Client: The target is a PDZ domain-containing protein from Guillardia theta.

Target sequence: MNASLASTKQPAGQGKRGGVGIVCCHEDLSGALRVIACVKGSPAERSKKIFPGMALVKIDEEPVEGKSMERIGILMGGTIGSSVRLTLLQPDKHPVSVTLQRAPC

Starting nanobody, numbered sequentially: QVQLQESGGGLVQAGGSLRLSCAASGTISSIDVMGWYRQAPGKQREWVAGITSDGSTFYADFVKGRFTISRDNAKNTVFLQMNSLKPEDTAVYYCNRLPSFWGYRPAPWGKGTQVTVSS

Here is the predicted structure of the unmutated complex.
Amino acid sequence: MNASLASTKQPAGQGKRGGVGIVCCHEDLSGALRVIACVKGSPAERSKKIFPGMALVKIDEEPVEGKSMERIGILMGGTIGSSVRLTLLQPDKHPVSVTLQRAPC
Amino acid sequence: QVQLQESGGGLVQAGGSLRLSCAASGTISSIDVMGWYRQAPGKQREWVAGITSDGSTFYADFVKGRFTISRDNAKNTVFLQMNSLKPEDTAVYYCNRLPSFWGYRPAPWGKGTQVTVSS
């Protein structure tokens, strides 16, 4: 993972991207990234672990703090069938880790 | 790539109404979630409302029933009906995809449409 990581070529296969179906936004006052909804039938909804009012704090190893919704969308998306690990806070601030497989839209 | 153009803004007195439109150059029927955002001078862009492809709607808390988002997939357009406008609603309004996280790239932001609410 040393010298081979110096390559900057764009990977092929970008046309096969999927997601997990979480709708989030920054709140007005706090700037926190709030889960608004899970899309019906999505991996997020089927997990039964992600609900409106939770706060999304990490996508894989990337903290979401300070990132634009555009950047967050890029991090959430990926190859269909690939996994993404989400770290969320419940309303009581207890952290939860959820791993989801990306699905076709 | 989808190109978005907002219209319908203007100057209105407090308590008044405006209807914003968002015309897309690409097909929006395949876009899972569309939304409206706004940006007041010196502030960060904030989410206002969202609508899924199946018509489910979501609103920021400050809307409090005053705004209604809708979409017309045949006309490739998203709307925001704004009623009971307040001076604090003054901002440039933008439409874009909300990150539903279905592996799409965000569309470039349009120029927006100015809404000015006088007291």

Consultant: The structures are computed, and every verdict on binding is a prediction from a modeled interface rather than a measurement.

Client: The first candidate has F101Q, in the nanobody's CDR3. What does F101 touch?

Consultant: That is unknown, since the starting design has no reliable placement on the target. The candidate ranks lower and is also unplaced, so no contact explains the drop. The starting design remains the template, the best so far.

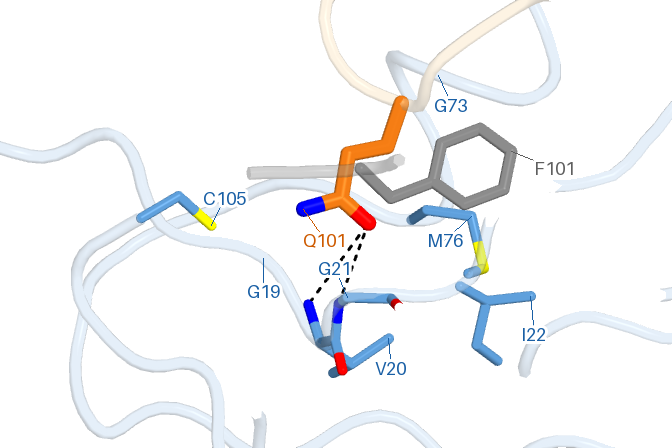
F101Q near target I22, G73 and M76, with the old side chain gray, the new one orange and target residues blue, as in all close-ups. Here and below, any dashes link polar atoms that lie close in one sampled model; the discussion ignores those that don't recur across predictions.

Client: What about F101M?

Consultant: Predicted affinity is about unchanged, and the placement stays uncertain. Methionine may preserve a hydrophobic character that glutamine lacks, but the template stands.

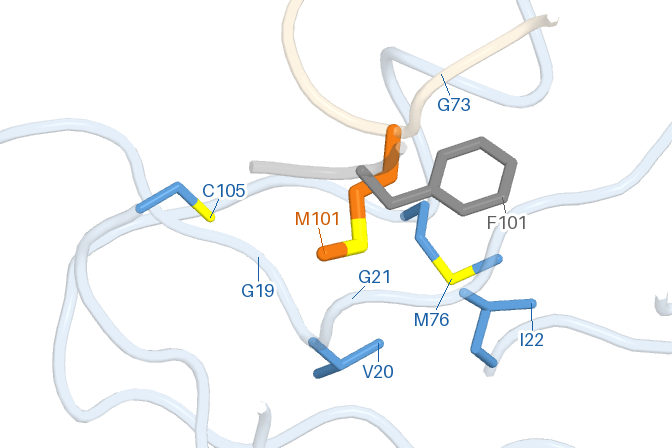
F101M near target I22, G73 and M76.

Client: And R105L, removing a CDR3 charge?

Consultant: R105 has no established partner. Leucine is predicted to be tolerated, but yields no dependable pose and is not kept.

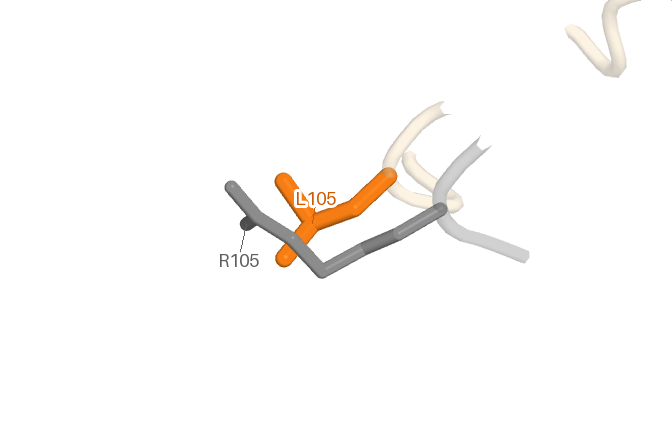
R105L, with no target residue close enough to draw.

Client: Suppose D32Y in CDR1 comes with W102Y in CDR3.

Consultant: Neither original residue has known contacts. The pair ranks level with the template, and the docking is still unresolved.

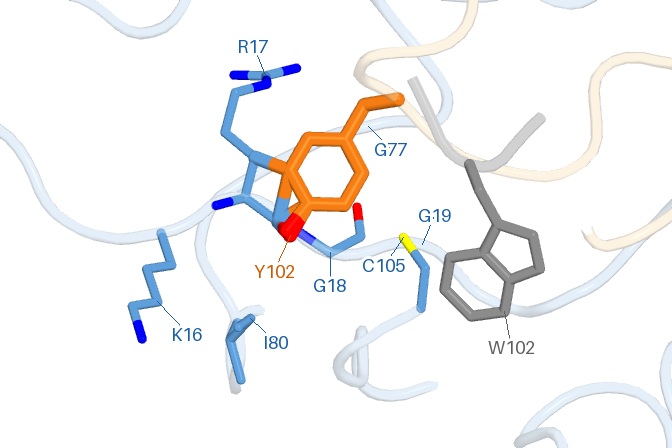
W102Y near target R17, G19 and C105.

Client: How about F58I in CDR2 with A107S in CDR3?

Consultant: Again, the old contacts are unknown. Predicted affinity holds steady, no clear pose emerges, and neither change is carried forward.

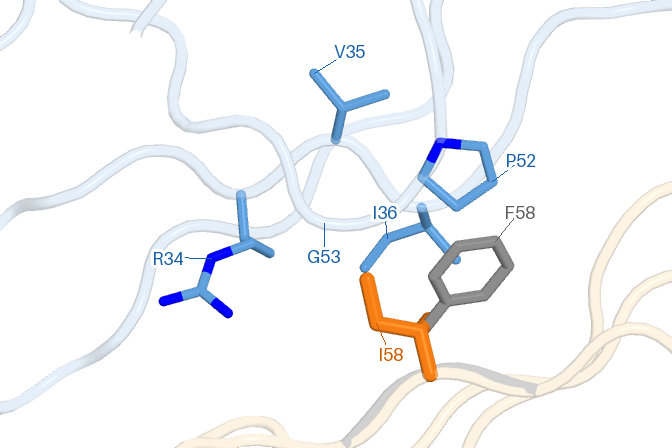
F58I near target R34, I36 and P52.

Client: And D32P with R105L?

Consultant: These replace charged residues with no known partners. They are predicted to be tolerated, but the nanobody remains unplaced and the template stays.

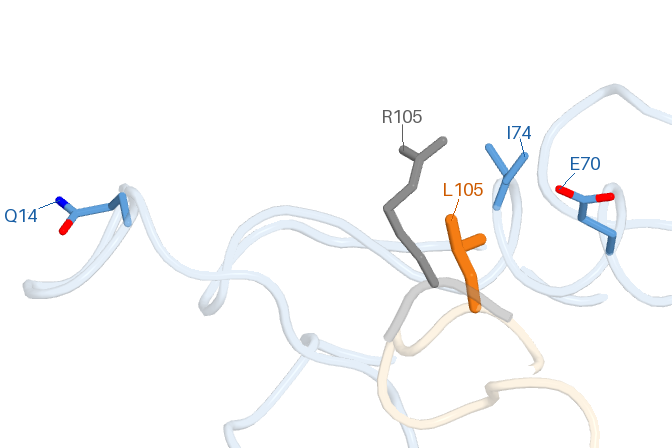
R105L near target Q14, E70 and I74.

Client: What happens when F58I is paired with Y104D in CDR3?

Consultant: Neither aromatic residue has a defined contact beforehand. This candidate ranks higher and becomes the template. A credible pose appears, with I58 against target I36 and P52, a hydrophobic patch suited to isoleucine. D104 has no lasting partner. Since F58I made no difference alongside A107S, Y104D may matter, alone or in combination, but it is never tested separately.

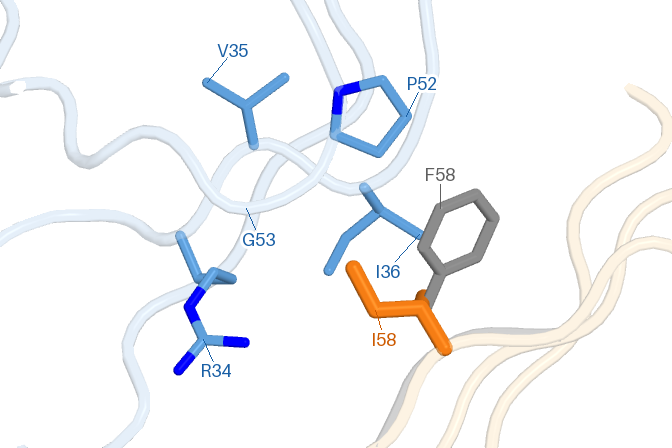
F58I near target R34, I36 and P52.

Client: Next is Y59D in CDR2, with F101L.

Consultant: In the template, Y59 grazes target R34, while F101 lies against target C24 and the helix residues M69, I72, G73 and M76. Predicted affinity decreases sharply, and the pose becomes unreliable. Leucine may fill that hydrophobic site less well than a ring, though the new charge at 59 could also be responsible.

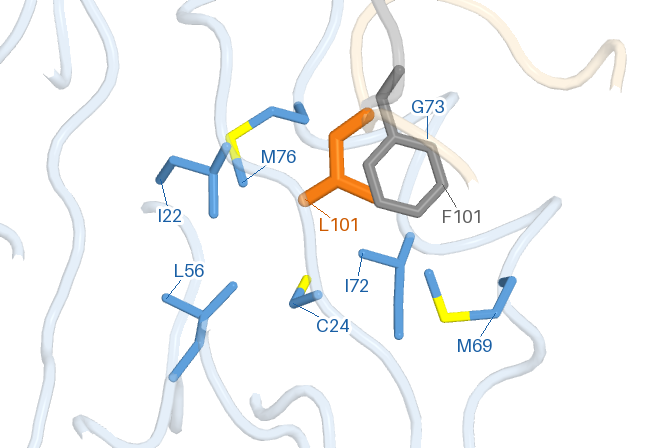
F101L near target C24, M69, I72 and M76.

Client: What about L98I, in CDR3?

Consultant: L98 rests on V23 and I36 in the target's strands. The change is predicted to be advantageous and joins the template. I98 keeps those partners and adds target C24 and C25, while binder P99 gains a backbone hydrogen bond with C24. Isoleucine branches close to the backbone and favors an extended chain, which may help CDR3 lie along the strand.

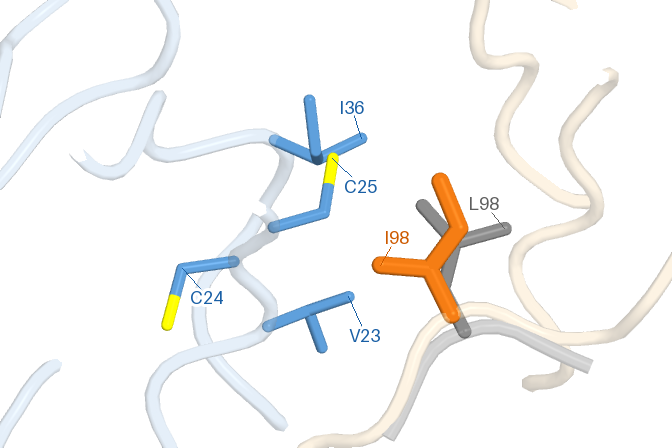
L98I beside target V23, C24, C25 and I36.

Client: And T52I, in CDR2?

Consultant: T52 only brushes target A37. The candidate ranks lower. I52 sits more fully against A37, but binder I58 loses target R34 and binder I98 loses target C24. The extra bulk may nudge the nanobody away from more useful contacts.

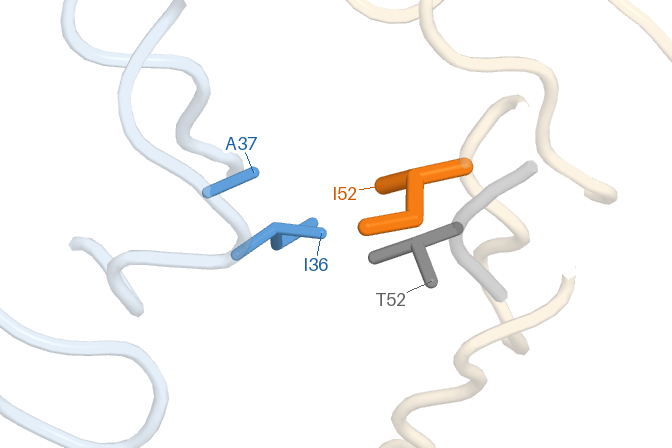
T52I beside target I36 and A37.

Client: What does W102I do?

Consultant: W102 spreads over target G19, G21, V39, S42, P43, A103, P104 and C105, and hydrogen-bonds to the backbone of G19 and A103. Replacing it is predicted to be severely damaging. Isoleucine reaches target G19, V20, G21, V39 and C105, but has neither the broad ring nor its hydrogen-bond donor, which probably explains the loss. Binder W47 and I58 also lose target R34, and a new backbone bond between binder S100 and target I22 does not compensate.

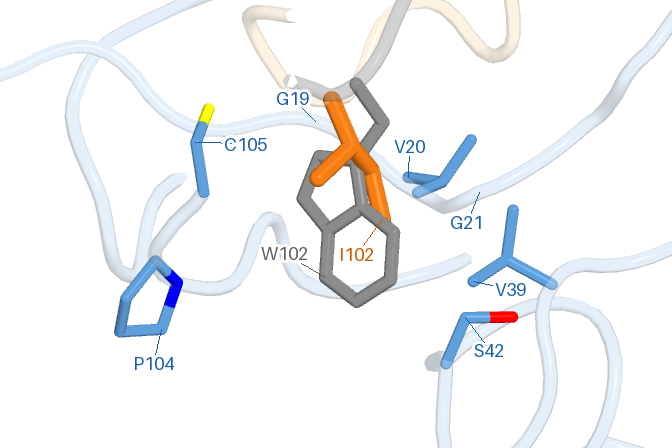
W102I among target G19, G21, V39 and C105.

Client: How do I58L and F101M fare together?

Consultant: I58 contacts target R34, I36 and P52, and F101 contacts target M69, I72 and G73. Predicted affinity decreases. L58 trades P52 for target G53, and M101 keeps the same helix partners. Target C24 loses both its contact with binder I98 and its bond to binder P99. CDR3 may sit less snugly, but neither change can be singled out.

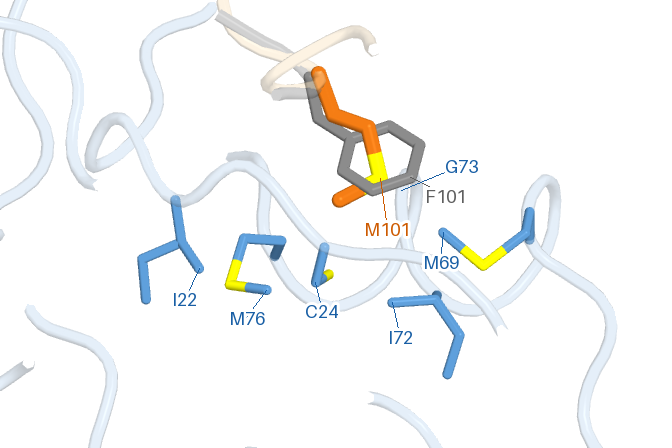
F101M near target M69, I72 and G73.

Client: And I58V alone?

Consultant: It shortens the side chain lying on target R34, I36 and P52. The candidate ranks about the same, so I58 stays. Valine retains R34 and I36, suggesting that P52 is dispensable. The same C24 interactions disappear here, as does binder F101's contact with target I72, so these losses need not be costly.

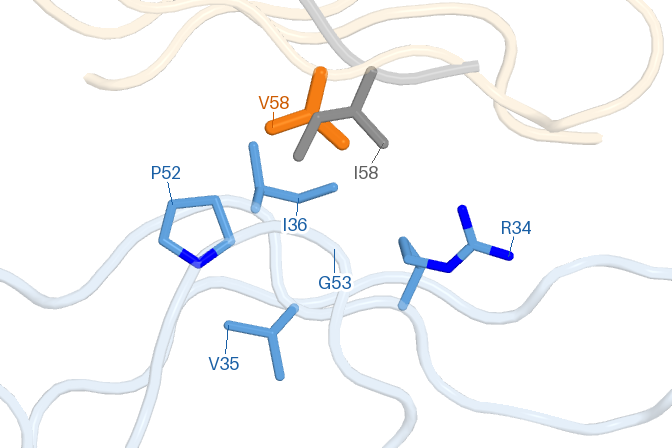
I58V beside target R34, I36 and P52.

Client: What about I31N, in CDR1?

Consultant: I31 makes only glancing contact with target V39. Predicted affinity increases, and N31 enters the template. It has no persistent partner, while binder framework residue Q44 gains target L29 and binder I58 loses target P52. A polar residue may suit this peripheral position, or let the nanobody shift, but the contacts give no firm explanation.

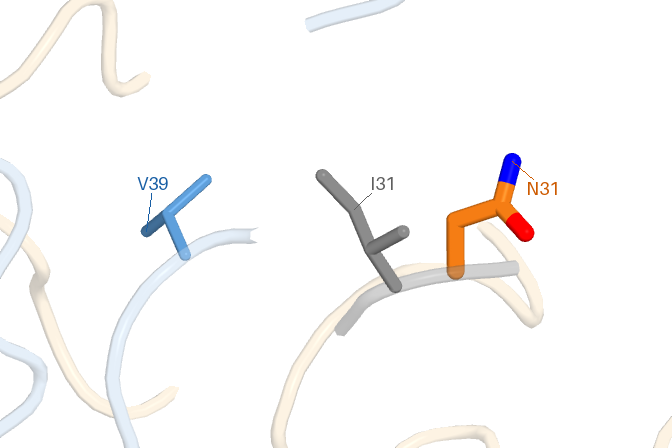
I31N near target V39.

Client: And Y59N?

Consultant: Y59 just skims target R34. Asparagine is predicted to be tolerated, though it is not adopted. It makes no stable contact, and binder I98 and P99 again lose their interactions with target C24. The tyrosine ring seems to contribute little.

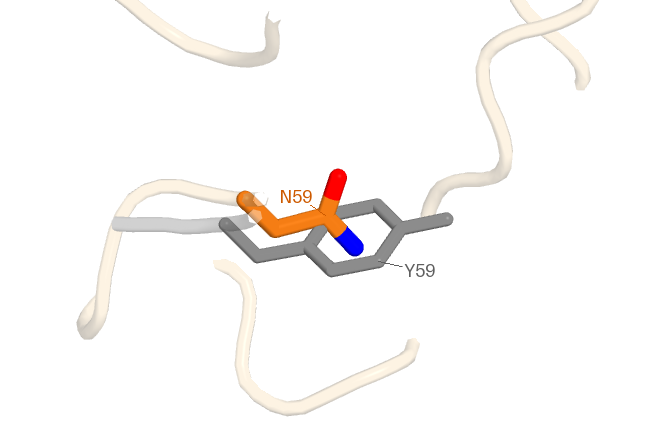
Y59N, with no target residue close enough to draw.

Client: What happens with I98M?

Consultant: I98 nestles against target V23, C24, C25 and I36. Methionine ranks lower. It loses C24, binder P99 loses its backbone bond, and binder W47 and I58 lose target R34, although binder Y59 gains a backbone hydrogen bond to R34. Like leucine, methionine lacks a branch next to the backbone, so shape probably matters here as well as hydrophobicity.

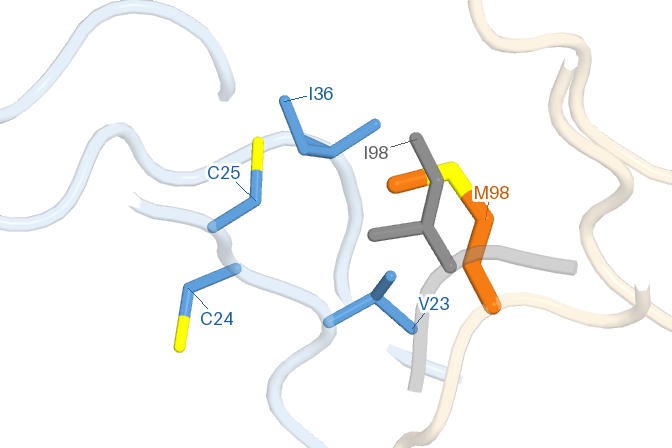
I98M beside target V23, C24, C25 and I36.

Client: And G103I, in CDR3?

Consultant: Binder G103 lightly touches target C105. Predicted affinity decreases steeply. I103 finds no regular partner, and target C24 contacts binder F101 instead of I98. That small rearrangement hardly explains such a drop. Glycine may allow a backbone turn beside W102 that isoleucine cannot adopt.

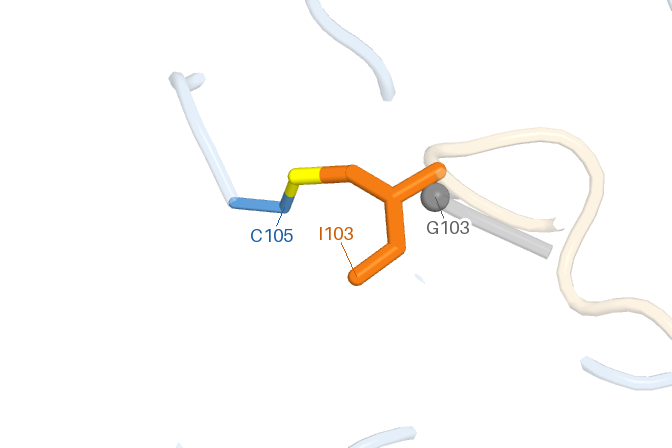
G103I near target C105.

Client: Which design comes out best overall?

Consultant: The one carrying I31N, F58I, L98I and Y104D. It ranks far higher than the start, with a moderately confident predicted interface.

Final sequence: QVQLQESGGGLVQAGGSLRLSCAASGTISSNDVMGWYRQAPGKQREWVAGITSDGSTIYADFVKGRFTISRDNAKNTVFLQMNSLKPEDTAVYYCNRIPSFWGDRPAPWGKGTQVTVSS

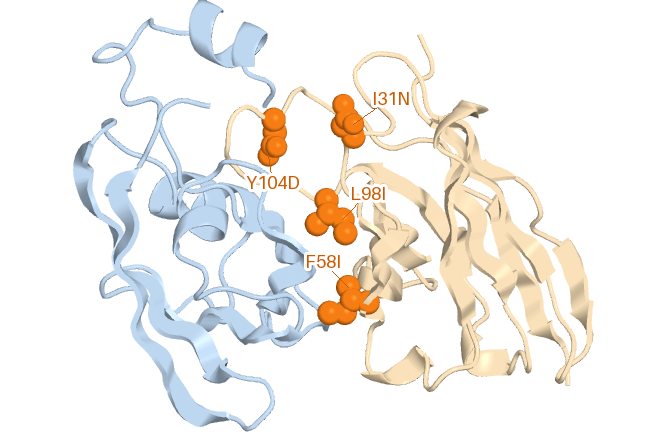
The whole final complex, with the target pale blue, the binder pale orange and side chains that differ from the start as orange spheres.

Client: So what does this target want from a binder?

Consultant: The predictions favor a CDR3 that follows the target's strand and places aromatic rings on the neighboring surfaces. At binder position 98 they favor isoleucine over leucine or methionine, against target V23 to C25 and I36, with binder P99 bonded to the C24 backbone. At 102 they favor tryptophan, covering the target's glycine-rich loop and C-terminal residues while hydrogen-bonding to the backbone, followed by glycine at 103. Phenylalanine at 101 suits the target helix from M69 to M76, though the evidence there is less clean.

Outside CDR3, they favor isoleucine or valine at binder 58 against target R34 and I36, beside framework W47, which also reaches target C25 and E27. Polar N31 and D104 belong to the best design without making steady contacts. The changes to avoid are added hydrophobic bulk at 52, isoleucine at 102 or 103, glutamine at 101, and the pairs Y59D with F101L and I58L with F101M.